# Designing a minibinder for a DUF3168 domain-containing protein

How do you cover an exposed tryptophan when its neighbors are charged or polar? The ring suits a hydrophobic partner, while the groups around it need salt bridges or hydrogen bonds to replace the water they lose. That is the problem at this site on a DUF3168 domain-containing protein from Bacillales. All structures and changes in binding here come from computation, not measurement.

Target sequence: MIDYKDPVPPIIQLLNATFESRFNIYGNLFPSSVSLPAVLVRQAGGNGYYRIQLLVRAREDITAMAILIDVMNYLERTGQFMSGIRVKWVERESNPIPAIDEDSGLPEAWCYMRIEALESGEET

Starting binder, 67 residues: MTLEEVKELLESVLRNFLSEEEVREKMEDPFAPIQIRSGGLVYQLAILKDENGEFELKIKVYPDPNQ

Computed backbone of the complex, before any changes:
Amino acid sequence: MIDYKDPVPPIIQLLNATFESRFNIYGNLFPSSVSLPAVLVRQAGGNGYYRIQLLVRAREDITAMAILIDVMNYLERTGQFMSGIRVKWVERESNPIPAIDEDSGLPEAWCYMRIEALESGEET
Amino acid sequence: MTLEEVKELLESVLRNFLSEEEVREKMEDPFAPIQIRSGGLVYQLAILKDENGEFELKIKVYPDPNQ
Repeated sequence: MIDYKDPVPPIIQLLNATFESRFNIYGNLFPSSVSLPAVLVRQAGGNGYYRIQLLVRAREDITAMAILIDVMNYLERTGQFMSGIRVKWVERESNPIPAIDEDSGLPEAWCYMRIEALESGEET
Repeated sequence: MTLEEVKELLESVLRNFLSEEEVREKMEDPFAPIQIRSGGLVYQLAILKDENGEFELKIKVYPDPNQ
């Protein structure tokens, strides 16, 4: 990876190409009055690669999980071709995990994604 | 694998799908993402460096959504 660039805006742009009519997608934090279902894309660190958390909150656990699976699969298949960052590979780092948001009691589902970007010396 | 070995492997795999000229074009930038549609499937390939500094060829395959 050359210079660090914020991966969240390009990921949201990529996801919106397919999902914008189904639910809202937010970077890093949900707004205080989020319409459900909603998807969060959050930076989760990584060293030499981007680690990203995908998290879905919904009124029902089945809905949260189903949406997460769709988003995860789409990102794995299309993320190599996102604009804004030169990406070599995208894969899940975890399988989806159900959860509950402790503040609201609403169901959630989440996974981590690994995004491998071009390193110095790999550009043409 | 060394970088040279993994580039040879990539080239060998691409010959199953692409013409010699297309393979030559792809091999000009072997780190660019590669997507091939064939037989109702999508193949995506990339050269990655693993945690030990060795190179590997990653491949994923899924049904072509346009088929």

The binder lays its strands across target Trp89 and its surroundings. Each mutant is made from the best design so far, the incumbent. Residues belong to the binder unless marked as the target's.

## The strands and a flanking loop

Lys58, on strand 3, rests against target Trp89 and forms a salt bridge with target Glu91. Does p.Lys58Trp hurt or help binding?

Prediction: It hurts badly, and no reliable bound arrangement emerges. Tryptophan cannot supply the salt bridge, and its bulk may crowd the target's ring.

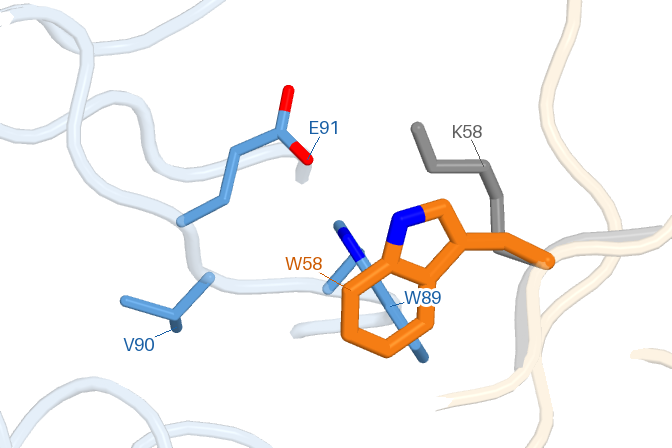
The p.Lys58Trp mutant overlaid on the earlier pose near target Trp89, Val90 and Glu91, with the old side chain gray, the new one orange and target residues blue. Only one of the repeated predictions is pictured each time, with dashes for its possible hydrogen bonds; the description keeps to bonds found in a majority of the models.

Leu45, on strand 2, only grazes target Gln80 and Trp89. Does p.Leu45Phe compromise recognition?

Prediction: No, recognition improves, and this mutant becomes the incumbent. The Phe45 backbone hydrogen-bonds to target Gln80, and Phe31 gains contact with target Leu118. Neither contact uses the new ring, so it may act by adjusting how the binder sits.

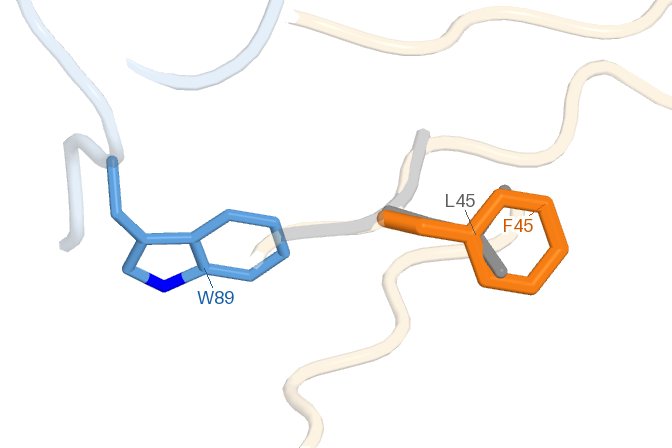
The p.Leu45Phe edit near target Trp89.

Phe31, in a loop, lies against target Leu118 and Glu122. Would you expect p.Phe31Leu to help the binder engage?

Prediction: No, it should hinder engagement, so Phe31 stays. The binder's placement becomes uncertain, perhaps because leucine offers less packing surface than a broad ring.

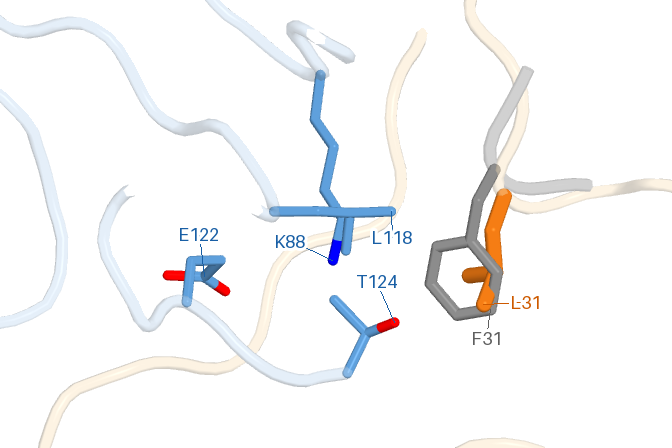
The p.Phe31Leu edit near target Lys88, Leu118 and Glu122.

Ala46, Leu48 and Lys58 surround target Trp89, which Ile59 just brushes. Leu48 also meets target Lys88 and Glu116, and Lys58 pairs with target Glu91. Do p.Ala46Arg, p.Leu48Phe, p.Lys58Arg and p.Ile59Val together hurt or help binding?

Prediction: They hurt greatly, leaving no trustworthy complex. Three larger side chains may overfill the space around the tryptophan, though no single edit can be blamed.

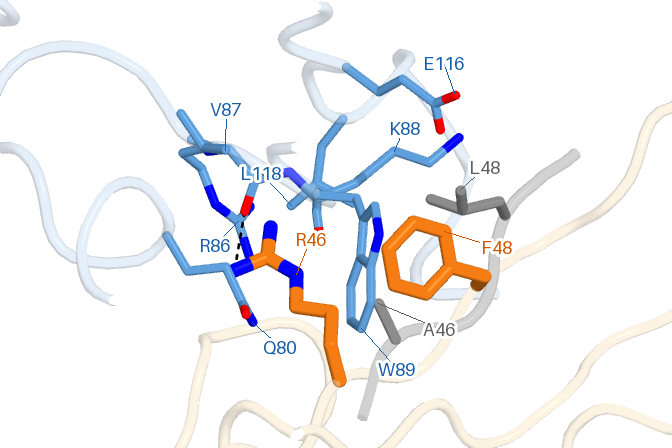
The p.Ala46Arg and p.Leu48Phe edits near target Gln80, Lys88, Trp89 and Glu116.

Loop residue Asp29 hydrogen-bonds to target Thr124, while Leu48 touches target Lys88, Trp89 and Glu116. Do p.Asp29Asn and p.Leu48Tyr compromise recognition?

Prediction: Yes, severely, and the binder cannot be placed with confidence. Tyrosine may be too bulky here, but the lost charge at position 29 could also matter.

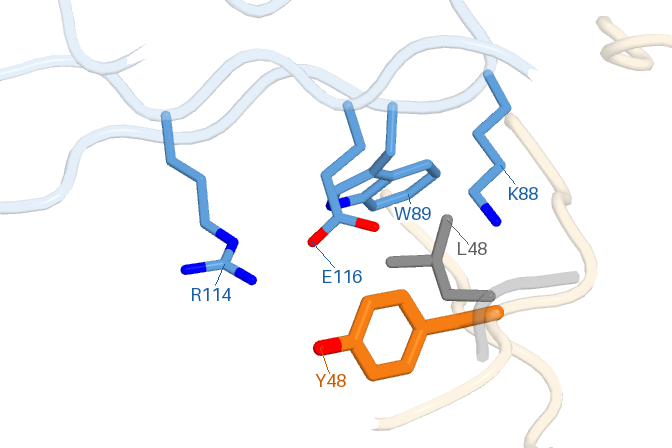
The p.Leu48Tyr edit near target Lys88, Trp89 and Glu116.

## Around target Arg77 and Gln80

Gln44 hydrogen-bonds to the target's Gln80 and Arg77 backbone and touches its Phe81. Tyr62 leans on target Arg77, Phe55 skims target Glu122, and Val6, in helix 1, makes no lasting contact. Would you expect p.Val6Ala, p.Gln44Asn, p.Phe55Tyr and p.Tyr62Phe to help engagement?

Prediction: Yes, they should help, and all four carry forward. Asn44 keeps the hydrogen bonds and settles against target Gln80 and Trp89, while Phe62 still meets target Arg77. Lys60 trades hydrogen bonds to the target backbone for a salt bridge with target Glu76. The shorter amide may fit more closely, but its contribution is not isolated.

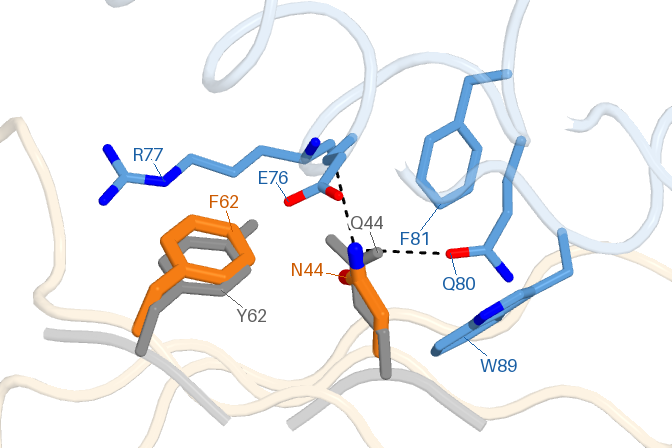
The p.Gln44Asn and p.Tyr62Phe edits near target Glu76, Arg77, Gln80 and Trp89.

Asn44 now contacts target Arg77, Gln80 and Trp89. Does p.Asn44Asp hurt or help binding?

Prediction: It helps, giving a new incumbent. Asp44 keeps the bond to target Gln80, but its side chain cannot donate one to the target Arg77 backbone, which Gln35 now reaches. The Ile47 backbone gains a bond to target Lys88, Phe45 loses its bond, and Lys60 exchanges its salt bridge for a bond to the target Glu76 backbone. The benefit may lie in this wider rearrangement.

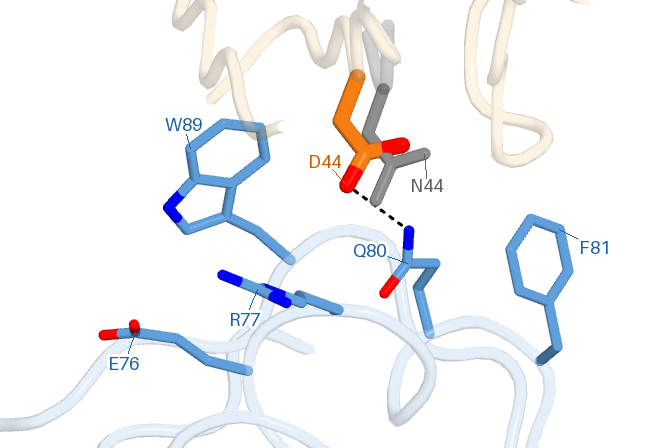
The p.Asn44Asp edit near target Glu76, Arg77 and Gln80.

On strand 3, Glu56 has no steady target partner and Pro63 scarcely reaches target Arg77. Do p.Glu56Tyr and p.Pro63Gln compromise recognition?

Prediction: No, recognition improves, and both are kept. Neither new residue holds a target contact, but Tyr55 gains a hydrogen bond to target Glu122. An indirect effect on the strand's shape is plausible.

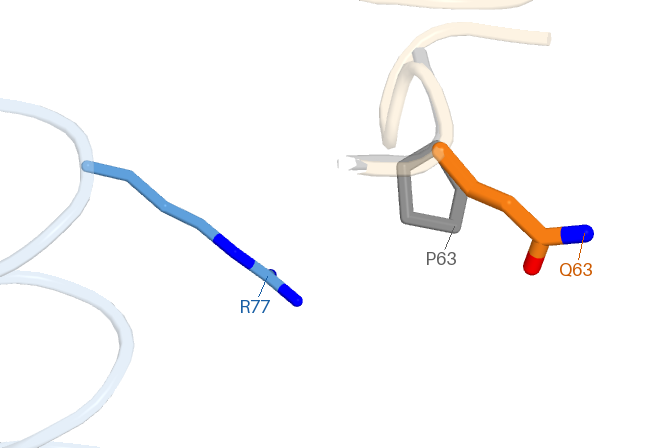
The p.Pro63Gln edit near target Arg77.

Phe45 now makes only glancing contact with target Trp89. Would you expect p.Phe45Tyr to help engagement?

Prediction: No, engagement seems unaffected, and Phe45 stays. Tyrosine makes the same faint contact, so its hydroxyl apparently adds little.

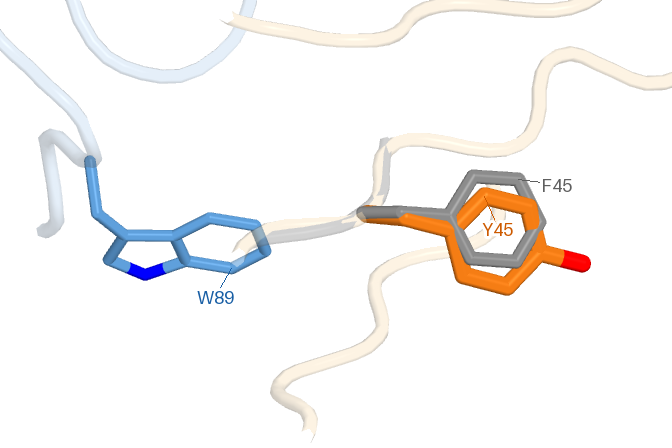
The p.Phe45Tyr edit near target Trp89.

In the incumbent, Asp44 hydrogen-bonds to target Gln80 and rests on target Trp89. Does p.Asp44Asn hurt or help binding?

Prediction: It helps, and asparagine is carried forward. Asn44 keeps those contacts and adds hydrogen bonds to the backbone of target Glu76 and Arg77. Val42 meets target Arg77, and Lys60 again swaps its backbone bonds for the salt bridge, though close to the positive target Arg92. Since the opposite edit is favored before Tyr56 and Gln63 arrive, the preference may depend on context or reflect uncertainty in the predictions.

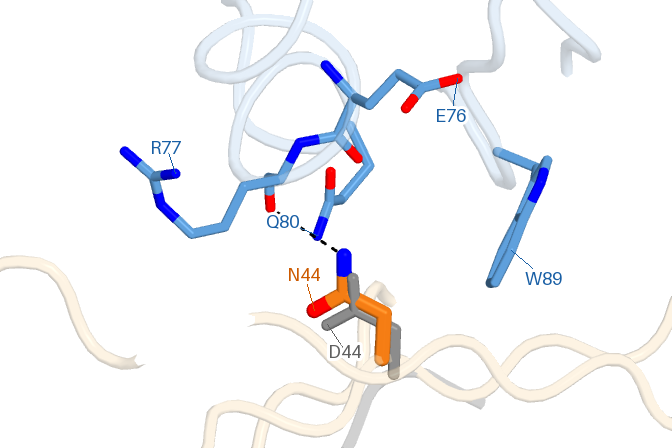
The p.Asp44Asn edit near target Glu76, Arg77, Gln80 and Trp89.

## The supporting helix, the sheet and the loop

Glu4, in helix 1, has no persistent contact with the target. Does p.Glu4Lys compromise recognition?

Prediction: Yes, sharply, so the incumbent stands. Lys4 finds no target partner either, and Tyr55 loses its bond to target Glu122. The contacts do not explain so large an effect.

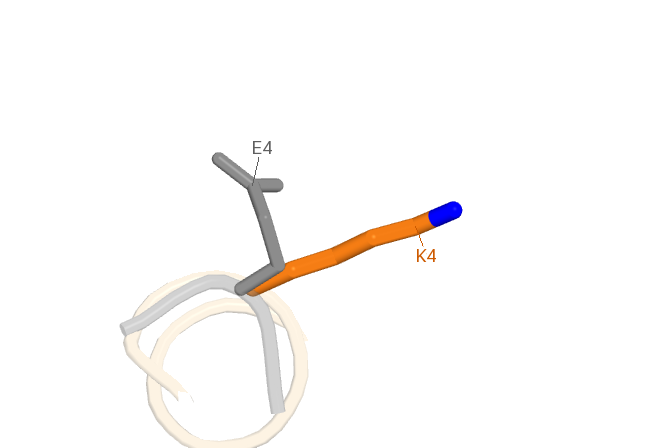
The p.Glu4Lys edit, with no target residue close enough to draw.

Gln35, on strand 1, hydrogen-bonds to the target Arg77 backbone and lies against target Phe81. Would you expect p.Gln35Ile to help engagement?

Prediction: No, it should greatly hinder engagement. Ile35 still touches target Phe81 but cannot make the hydrogen bond, and the Val42 contact and Lys60 salt bridge also disappear. The amide probably helps anchor this side of the interface.

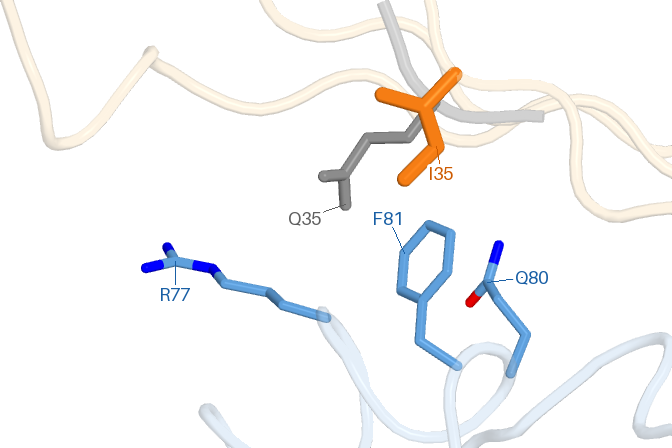
The p.Gln35Ile edit near target Arg77, Gln80 and Phe81.

Ile59, on strand 3, hardly meets target Trp89. Does p.Ile59Val hurt or help binding?

Prediction: Neither, and Ile59 remains. Valine is just as marginal a contact, and either branched side chain probably suits the strand.

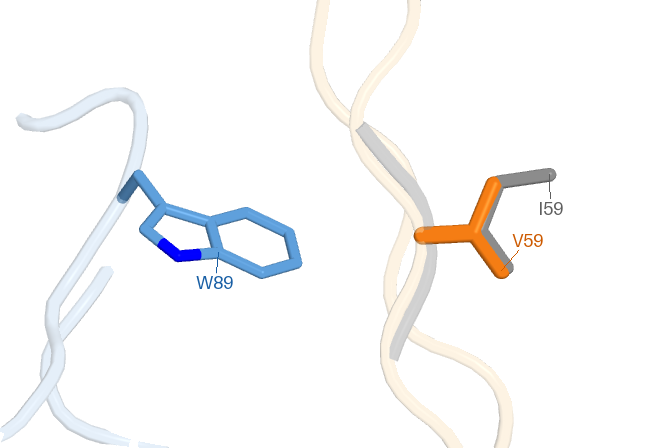
The p.Ile59Val edit near target Trp89.

Phe31 now nestles among target Lys88, Leu118 and Glu122. Does p.Phe31Lys compromise recognition?

Prediction: Yes, heavily, with no dependable docking. As leucine also falls short, this patch seems to favor a broad aromatic surface.

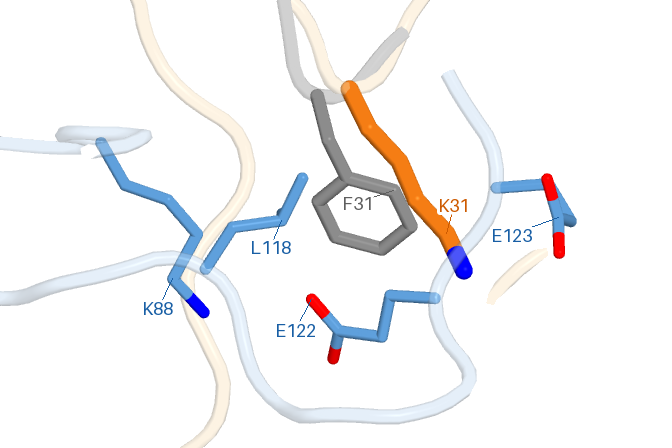
The p.Phe31Lys edit near target Lys88, Leu118 and Glu122.

## The face over target Trp89 and its surroundings

Asn44, Ala46 and Lys58 all touch target Trp89, and Asn44 bonds to target Glu76, Arg77 and Gln80. Lys49 and Lys58 pair with target Glu119 and Glu91, respectively. Would you expect p.Asn44Glu, p.Ala46Glu, p.Lys49Asn and p.Lys58Tyr to help engagement?

Prediction: No, they should strongly hinder it, and no convincing complex emerges. Removing two lysines while adding two acids probably suits this glutamate-rich surface poorly, although the effects cannot be separated.

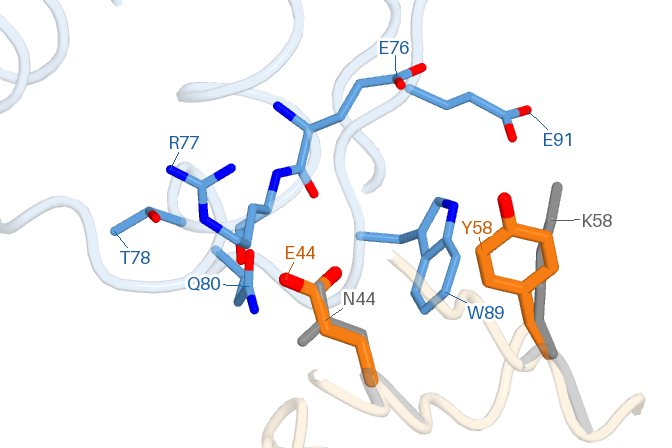
The p.Asn44Glu and p.Lys58Tyr edits overlaid on the earlier pose near target Glu76, Gln80, Trp89 and Glu91.

Val42 and Phe62 lean on target Arg77, with Phe62 also touching target Glu76. Leu48 and Lys58 cover target Trp89 and reach target Lys88 and Glu91, respectively. Do p.Val42Lys, p.Leu48Phe, p.Lys58Thr and p.Phe62Tyr hurt or help binding?

Prediction: They hurt badly, leaving the binder's position unresolved. Repulsion from target Arg77, crowding at position 48 and a missing salt bridge are all possible causes.

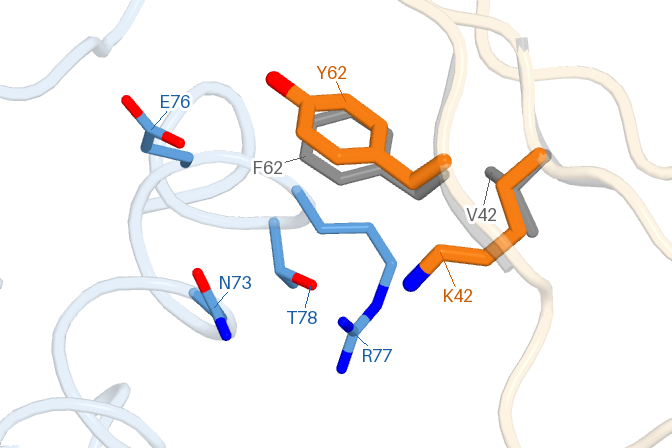
The p.Phe62Tyr and p.Val42Lys edits overlaid on the earlier pose near target Asn73, Glu76 and Arg77.

Lys58 lies along target Trp89 and pairs with target Glu91. Does p.Lys58Arg alone compromise recognition?

Prediction: Yes, recognition is compromised, and lysine stays. Arginine keeps both contacts, but Asn44 loses its bond to target Gln80. The larger charged group may nudge the sheet out of position.

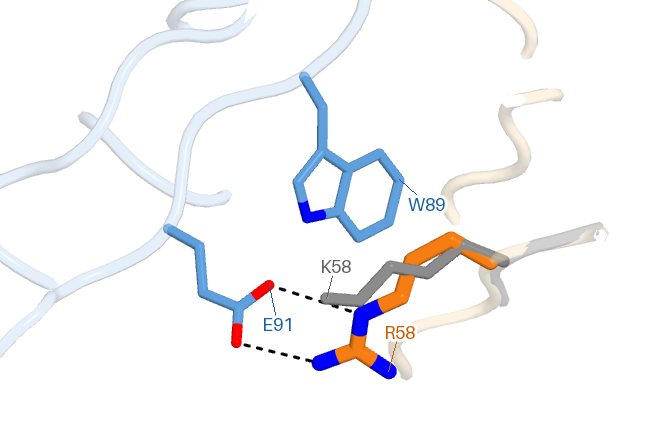
The p.Lys58Arg edit near target Trp89 and Glu91.

Leu48 sits against target Lys88 and Trp89. Would you expect p.Leu48Lys to help engagement?

Prediction: No, it should hinder engagement severely, and no reliable placement is found. Lysine likely spoils the hydrophobic fit while bringing a like charge beside target Lys88.

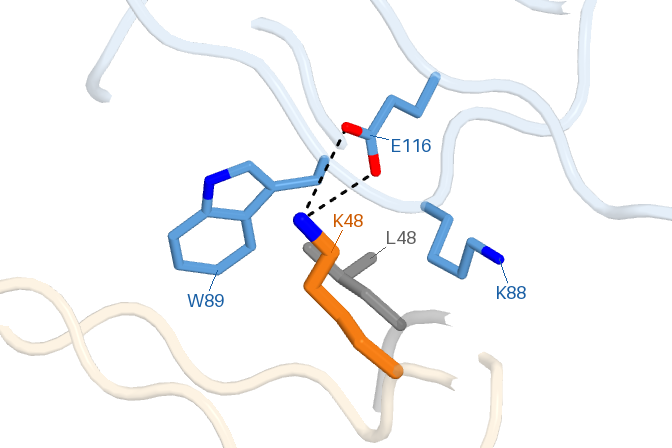
The p.Leu48Lys edit near target Lys88, Trp89 and Glu116.

Neither Arg24, in helix 2, nor Ile34, on strand 1, consistently touches the target. Do p.Arg24Lys and p.Ile34Val hurt or help binding?

Prediction: They hurt greatly, and neither is kept. Val34 brushes target Gln80, which also gains packing from Asn44 and a bond from the Phe45 backbone. These gains do not explain the result; the binder's own fold may be disturbed.

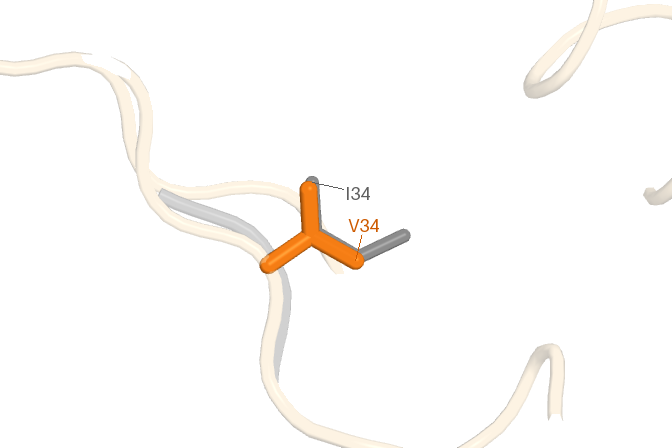
The p.Ile34Val edit, with no target residue close enough to draw.

## The whole interface

The best design is the incumbent produced by p.Asp44Asn: MTLEEAKELLESVLRNFLSEEEVREKMEDPFAPIQIRSGGLVYNFAILKDENGEYYLKIKVFQDPNQ

It is predicted to bind far better than the start, with a confidently modelled interface. It carries p.Val6Ala, p.Gln44Asn, p.Leu45Phe, p.Phe55Tyr, p.Glu56Tyr, p.Tyr62Phe and p.Pro63Gln.

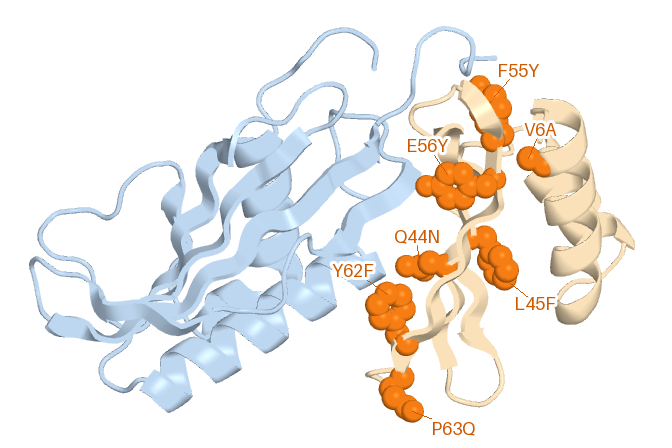
The final complex, with the target pale blue, the binder pale orange and side chains that differ from the start as orange spheres.

The predictions favor covering target Trp89 with small Ala46, aliphatic Leu48 and the hydrocarbon stems of Lys58 and Lys60, whose charged tips pair with target Glu91 and Glu76. Beside this center, they favor amides at positions 35 and 44 that bond to the target backbone, although aspartate at 44 is preferred in one background. They also favor phenylalanine at 31, against target Leu118, and an aromatic residue at 45. Around the rim, Val42 and Phe62 meet target Arg77, while Asp29, Lys49 and Tyr55 reach target Arg86, Glu119 and Glu122, though none of these is tested alone.

The predictions argue against lysine at 31 or 48, losing the amide at 35, and replacing Lys58, even with arginine. Larger residues at 46 and aromatics at 48 look risky, but appear only alongside other edits. Positions away from the interface, such as Glu4, also deserve care, since editing them can sharply weaken predicted binding.